A minibinder on the helix and sheet of a STAS domain

The surface covered by this binder consisted of a largely nonpolar helix, with a tryptophan partway along it, and a neighbouring patch of strands that mixed greasy and charged side chains. It belonged to a STAS domain-containing protein from a Pseudonocardiales bacterium.

Target sequence: MCRQITQEIPQSLSATSAIPPPWCLLCCATESFPCVAGEIIVLRVSGEVDLCTLPTLQTALDHSLDQHPAHLVVDLAQMAFCSGRGLDLLAQTRHTAADNAISYAVSGALPHIDRLWTLFWDSDLPVRCRSTTAAVIAIWAAEVRTAPEPDLLRTALPVAGDT

Starting binder, 65 residues: MNKPGYKVYPLSKRRFTKEQAEILRKGFPRLQDFLLKYNGDKVDMEIIQKGPNDFEVIFYLLKPQ

Modelled complex:
């Protein structure tokens, strides 16, 4: 079911603030930080990604990539639901980021979302971090190291399966 | 580095050119504010000039005792 965001939802905070009202079905907010390699963008996704809200997610990802950051971290910790098309979009963004020399990672996906992702997008899975702050701290600490280390997910995977 | 009430954990110690160190110096307050607001993490950074174009930057995580 698709619900038009402007019909019953009060005016968003987009005129004055990056944080949308809590009644929005999907909210995407960005923060950016300069660093040696360029900008770090954190895109926080809150709410539900479905057929009706997928264009909102697409627009937010496109906008973030169009700023040509050095690093894009997509924070999924407050994404309560994501359809298969939403997971596909997040996975495909890895390729767009790579084509533009943008380091791309996702963080904080709920365990059931993470499991679906790993089961059905095995070869297209983006780099995954357990938390956004850990990812940002690691980027800042390691700014000038060689290409991103893929073992952030392998050496410490405390999200759901750390046994 | 000494910060009363905190344990100080060095995360990295790296050398940068003057231009690079200036980028870090200018960007750090926004990073610091973001981490504090996002989940209460406190970080700190020291920049020590070692030569005309050689700056040692030390990045720290601060944990309350």
């Amino acid at each position: 079911m698709c619900r038009q965001i402007t019909q019953e939802i009060p005016q968003s905070l987009s005129a004055t603030s990056a944080i949308p009202p809590p009644w929005c079905l999907l909210c995407c907010a960005t923060e950016s930080f300069p660093c040696v390699a360029g900008e770090i963008i954190v895109l926080r996704v809150s709410g539900e990604v479905d057929l009706c809200t997928l264009p909102t997610l697409q627009t937010a990802l496109d906008h973030s990539l169009d700023q040509h950051p050095a690093h894009l971290v997509v924070d999924l910790a407050q994404m309560a639901f994501c359809s298969g098309r939403g997971l596909d979009l997040l996975a495909q963004t890895r390729h767009t980021a790579a084509d533009n020399a943008i380091s791309y990672a996702v963080s904080g996906a709920l365990p059931h979302i993470d499991r679906l992702w790993t089961l059905f997008w095995d070869s297209d899975l983006p780099v995954r971090c357990r938390s956004t702050t850990a990812a940002v701290i690691a980027i800042w600490a390691a700014e000038v190291r060689t290409a991103p280390e893929p073992d952030l997910l392998r050496t410490a995977l405390p999200v759901a399966g750390d046994t | 580095m000494n910060k009363p009430g905190y344990k100080v954990y060095p995360l990295s110690k790296r050398r940068f050119t003057k231009e690079q160190a200036e980028i870090l110096r200018k960007g750090f307050p926004r990073l610091q504010d973001f981490l504090l607001k996002y989940n209460g993490d406190k970080v700190d950074m020291e920049i020590i000039q070692k030569g005309p174009n050689d700056f040692e930057v030390i990045f720290y995580l601060l944990k309350p005792q």

All the structures and binding outcomes here were computational predictions, and none was measured.

At the start, the binder's first helix supplied most of the interface. Its L24, F28 and L31 gathered around target W140, joined by M45 and F59 from the binder's strands. Further along that helix, L35 lay against target T133, V136 and I137, while R30, F34 and Y38 reached the target's strands. Each mutant was made from the best design so far and compared with it.

The first mutant, L11R in the binder's first strand with F28H in its helix, ranked far worse than the start. L11 had only grazed target I137, whereas F28 had rested on target W140. The mutant could not be placed reliably on the target. Added charge and polarity probably suited this nonpolar surface poorly, though the two effects could not be separated.

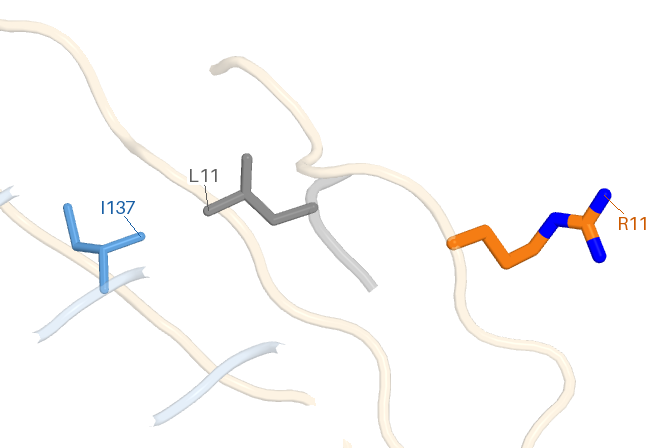
L11R near target I137, with the mutant laid onto the earlier pose, the old side chain gray, the new one orange and target residues blue. In every panel, a dashed line is a polar contact in that particular model; a bond that most other predictions lack is treated as absent in the text.

Pairing the helix swaps F28Y and L31R gave a design that scored far below the start. Both original residues had touched target W140, and L31 had also met V136. No dependable pose emerged. Burying an arginine there seemed the likelier problem, but the new tyrosine hydroxyl may have contributed.

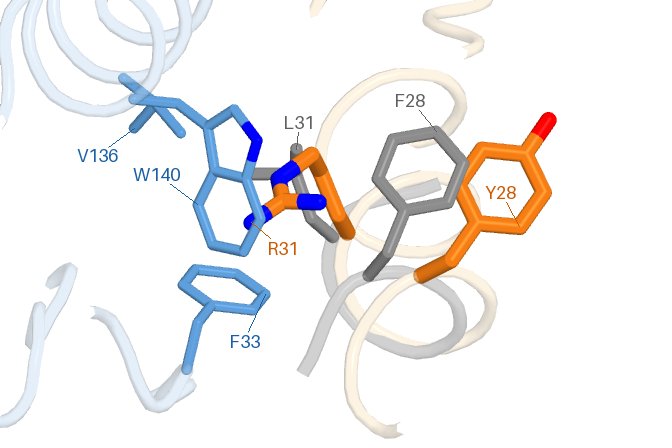
L31R and F28Y laid onto the earlier pose, beside target F33, V136 and W140.

With F16D in the first strand and Q20L in the helix, the binder ranked far worse. F16 had covered target V36 and V144, and Q20 had also leaned on V36. The new binding position was uncertain, plausibly because a short, charged aspartate could not replace a ring lying against valines.

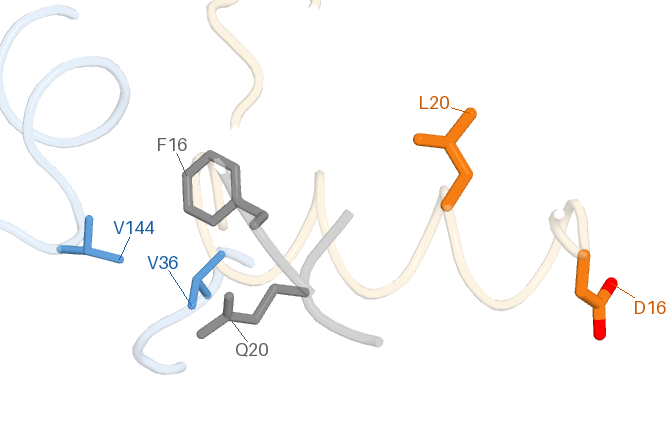
Q20L and F16D overlaid on the earlier pose, with target V36 and V144.

The loop swap D41Q, together with F59G in the third strand, scored far below the start. D41 had merely brushed target T133 and I137, but F59 had sat against target W140 and A141. The prediction gave no trustworthy complex. Glycine removed that side chain altogether and may also have loosened the binder's sheet.

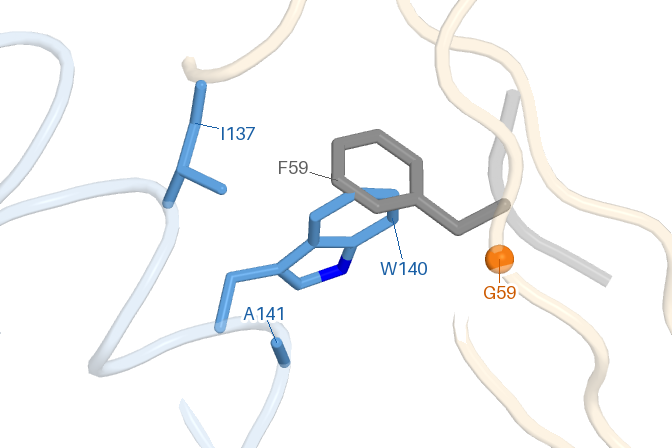
F59G with target I137, W140 and A141.

Next came M45A in the second strand with F59L, which ranked about level with the start and was not kept. Binder A45 lost the methionine's contact with target W140, while L59 held W140 but let go of A141. The binder shifted, bringing its L11 onto target I137 and its V57 onto W140, which perhaps made up for the smaller side chains.

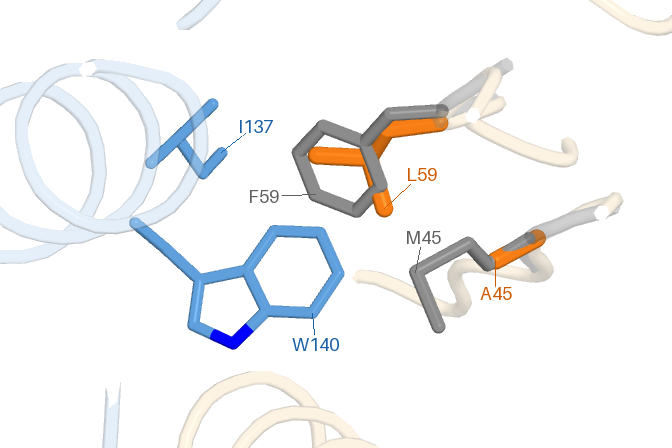
F59L and M45A near target I137 and W140, with the old binder laid onto the new pose.

The mutant carrying F16V and the helix swap F34N ranked far worse. Binder F34 had spanned target E31, F33, V42 and T132, bridging the strands and helix, and F16 had covered target V36 and V144. No reliable placement remained. Losing aromatic bulk at both ends of the interface was a plausible cause.

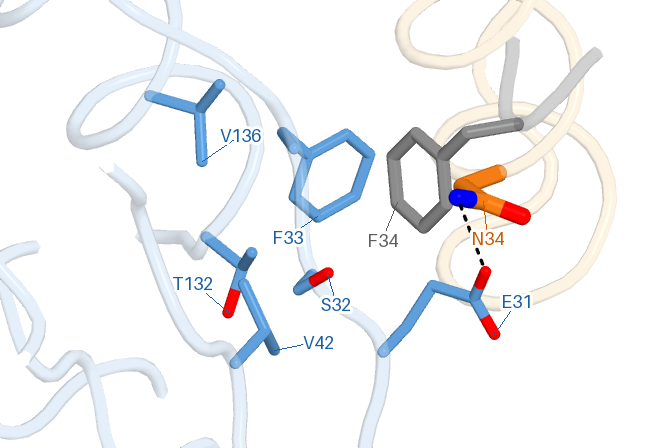
F34N among target E31, S32, F33, V42, T132 and V136.

Q20N and L31P, both in the helix, scored far below the start. Q20 had met target V36, and L31 had met target V136 and W140, but the contacts of their replacements could not be assigned with confidence. Proline lacks the backbone hydrogen that a helix uses for bonding, so it may have distorted the binder's main contact surface.

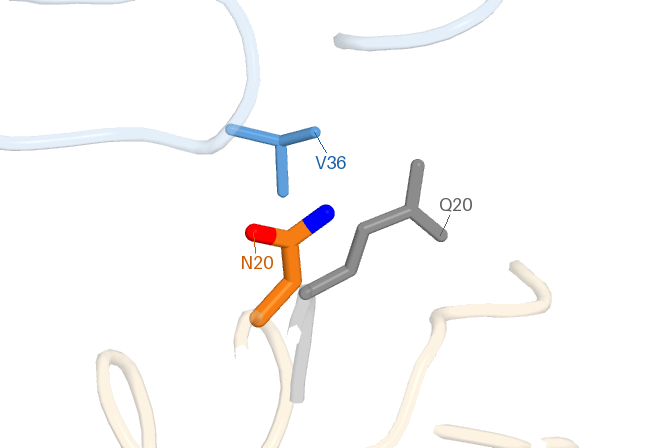
Q20N beside target V36, with the mutant laid onto the earlier pose.

Combining E22K in the helix with F59I produced a mutant that ranked far better and became the best design so far. Binder position 22 had no lasting target contact before or after. I59 kept target W140 and exchanged A141 for I137. As the pose shifted, binder L11 settled on target I137, F16 and Q20 left target V36 and gained R145 and V144 respectively, and binder S12 came off target A141. Isoleucine favors strands, and its branched shape may have fitted this spot better, although a contribution from E22K could not be excluded. Both swaps were carried forward.

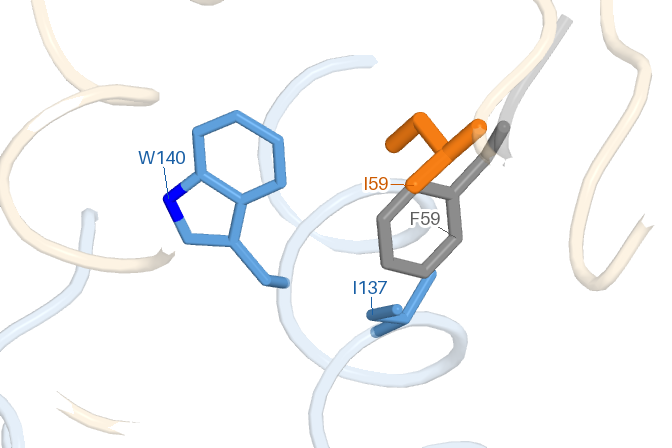
F59I with target I137 and W140, the old binder laid onto the new pose.

On that background, the helix swaps L35A and Y38D scored far below the best design so far. Binder L35 had touched target T133, V136 and I137, and alanine reached only T133. Y38 had lain across target E31, V42, R44 and T132, with a backbone hydrogen bond to R44 and a hydrogen bond to D75. In a shifted pose, D38 formed a salt bridge with R44 but sat close to the negative D75. The ion pair apparently could not offset that repulsion and the lost packing.

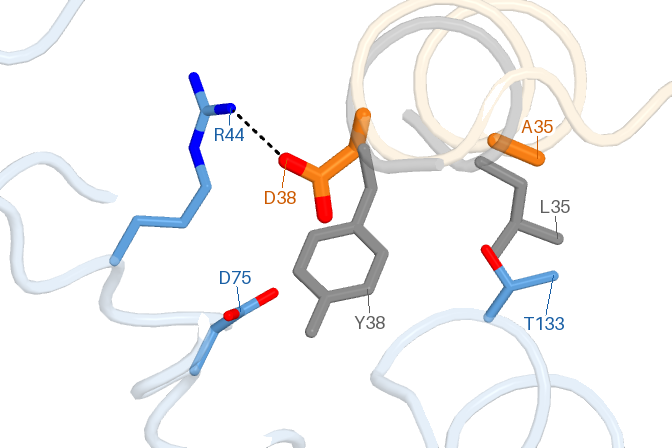
Y38D and L35A near target R44, D75 and T133, the old binder laid onto the new pose.

L11F with L35M ranked far worse. Both binder leucines had touched target I137, and after the binder moved, both replacements rested on T133 alone. Binder F16 and I23 also lost target R145 and V144, although new contacts formed elsewhere. Since both swaps stayed hydrophobic, side-chain shape seemed to matter here.

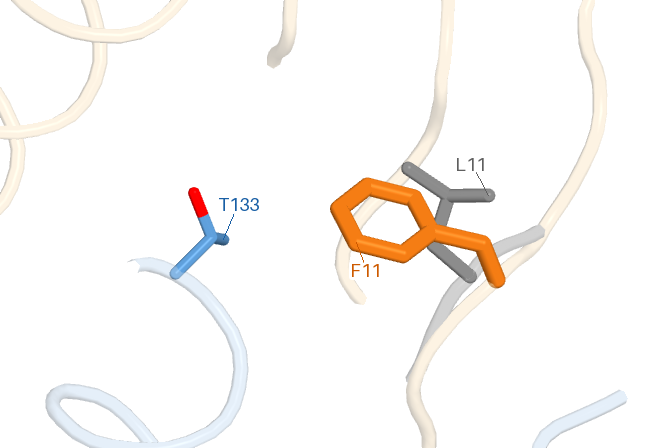
L11F beside target T133, the old binder laid onto the new pose.

R15Y in the first strand and N39Q in the helix left the ranking essentially unchanged, and neither was kept. Binder position 15 held its hydrogen bond to target R145, which ran through the backbone. Q39 lost the asparagine's hydrogen bond to target T133 and only skimmed R44, D75 and T133. Binder Y38 gained a hydrogen bond to R44 while L11 left target I137, so gains and losses may have cancelled.

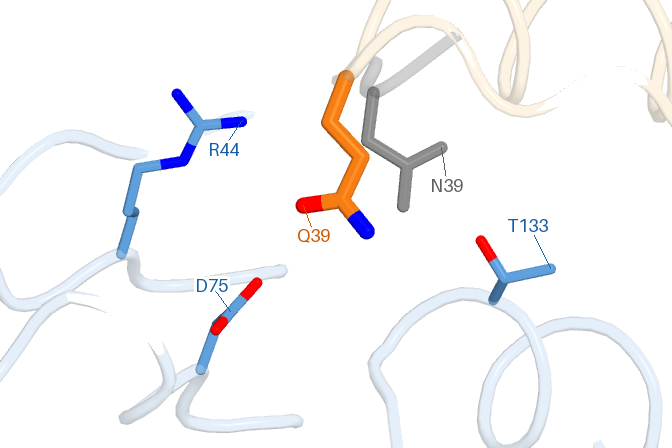
N39Q with target R44, D75 and T133.

A mutant with R14L in the first strand and G27V in the helix scored far below the best design so far. L14 removed a positive charge near target R145 and touched A141, and V27 met target W140 and L157 where glycine had hardly reached W140. However, binder I23, L35 and D41 lost contact with target V144, V136 and T133, respectively. The added bulk at 27 may have disturbed the seating of the helix.

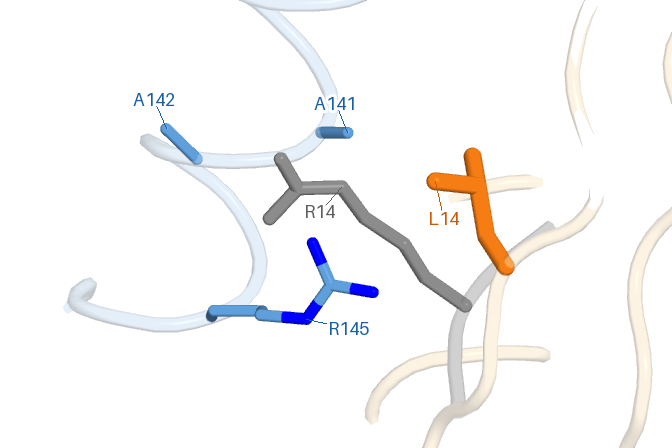
R14L with target A141, A142 and R145.

G27Y and F34I together ranked far worse. The binder's new tyrosine also reached target W140 and L157. I34 kept target F33 and picked up P34 but gave up E31 and V42, and binder R30 and L31 both came off F33. Crowding at 27, the missing ring at 34, or both could have been responsible.

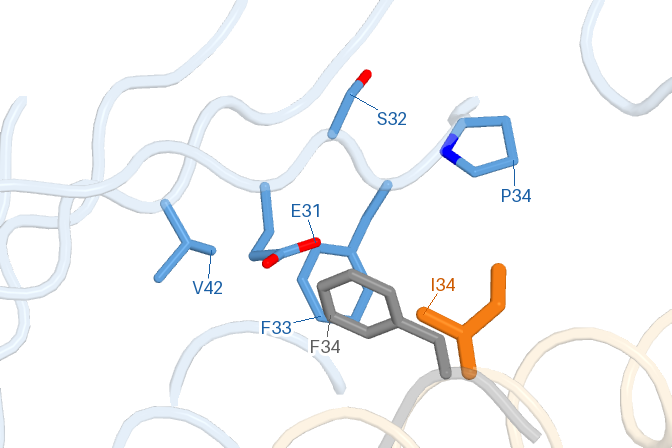
F34I among target E31, S32, F33, P34 and V42.

The pair R14V and Q20I scored below the best design so far. V14 relieved the like-charge pairing with target R145 but found no stable contact of its own. I20 still touched target V144, yet could not make the glutamine's hydrogen bond to the backbone of R145. That loss may have outweighed any relief from repulsion.

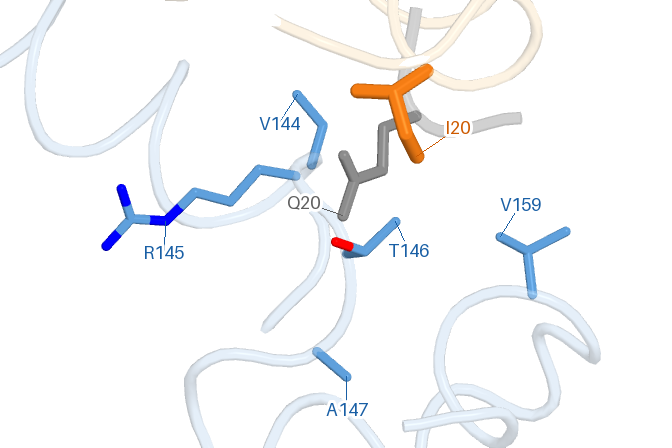
Q20I with target V144, R145, T146, A147 and V159.

L35A returned, this time with Y38M, and the mutant ranked worse. Binder A35 again reached only target T133. M38 still covered target E31, V42 and R44, but lost T132 and the tyrosine's hydrogen bonds, while binder K37 gained a salt bridge to E31. The drop was smaller than with L35A and Y38D, suggesting that this patch tolerated a long neutral side chain better than a short acid.

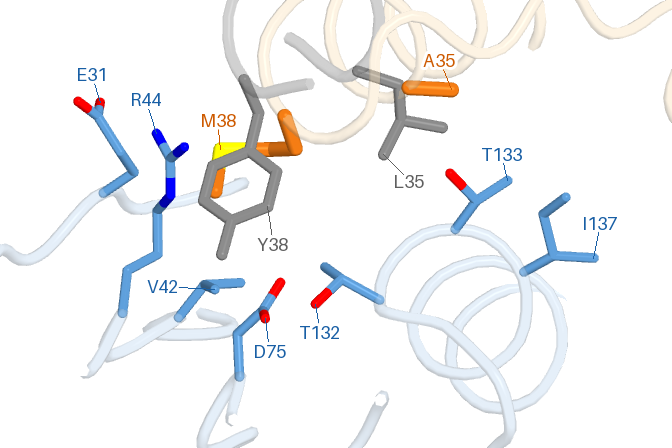
Y38M and L35A with target E31, V42, R44, D75, T132, T133 and I137.

The helix swaps E19S and R30L scored about the same as the best design so far and were not carried forward. Binder position 19 made no persistent contact in either form. L30 leaned on target F33 as the arginine had, and binder V43 gained target I137. In this pose, position 30 seemed to need a hydrocarbon surface more than a charge.

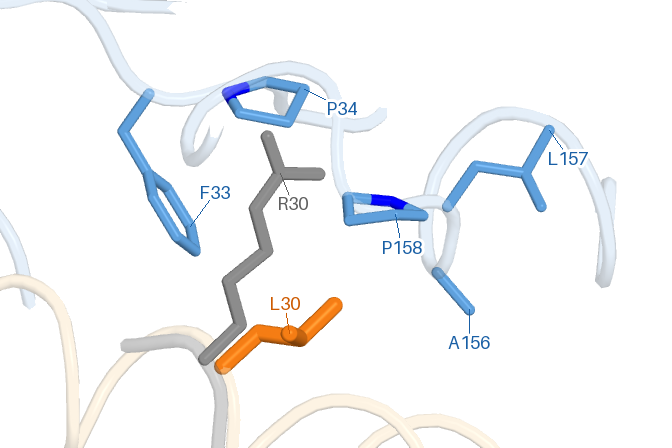
R30L with target F33, P34, A156, L157 and P158.

With V43F in the second strand and N53D in a loop, the design ranked worse. Binder V43 had only grazed target T133 and I137. F43 pressed against I137, while binder L11 lost it, and position 53 stayed clear of the interface. These contacts did not readily explain the drop, since L11 had left I137 in an earlier mutant without a net penalty.

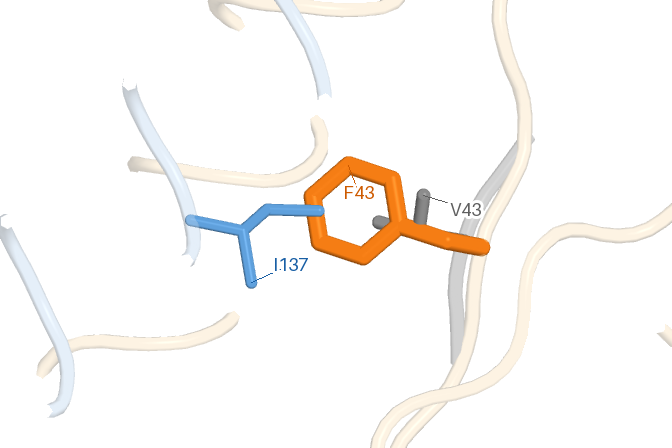
V43F beside target I137, the old binder laid onto the new pose.

S12Y in the first strand, combined with V43I, scored above the best design so far, and both swaps were kept. Where serine had scarcely reached target I137, binder Y12 lay across I137, A138 and A141. I43 also closed onto I137. Binder L24 gained target A141 and L31 gained I137, though L35 lost V136. The small alanines probably left room for a flat ring while isoleucine filled space beside it, but neither swap was tested alone.

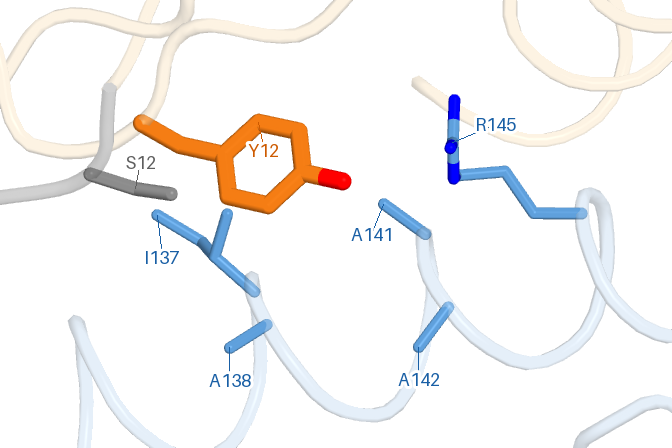
S12Y with target I137, A138, A141, A142 and R145.

That mutant was the best design overall. It carried S12Y, E22K, V43I and F59I, ranked far better than the start, and had a confidently predicted interface.

Final binder: MNKPGYKVYPLYKRRFTKEQAKILRKGFPRLQDFLLKYNGDKIDMEIIQKGPNDFEVIIYLLKPQ

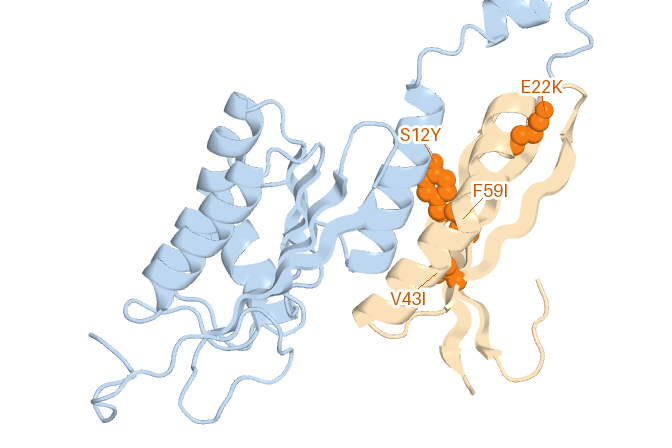
The final complex, with the target pale blue, the binder pale orange and the side chains that differ from the start shown as orange spheres.

The predictions favored a close, nonpolar fit along the target's helix. Binder L24, F28, L31 and I59 enclosed target W140, while L11, Y12, L31, L35, I43 and I59 surrounded target I137. The preferred combination had leucines at binder positions 11, 31 and 35, isoleucines at 43 and 59, and an aromatic ring at 12 over the target's alanines. On the target's strands, it had binder F34 against E31 and F33, and binder Y38 offering both a broad ring and a hydrogen bond to D75. At the other end, binder F16, Q20 and I23 covered target V144 and R145. Binder positions 15, 19, 30 and 39 tolerated the swaps tried.

Because the swaps came in pairs, the cautions remained inferences. The predictions disfavored charged or polar replacements in the binder's hydrophobic face, proline in its helix, an acid facing target D75, a bulky residue in place of binder G27, and the loss of the side chain at 59 or the rings at 16, 34 and 38. Extra hydrophobic bulk alone was not enough, and the designs that ranked better filled in around target I137 while keeping W140 and the strand patch covered.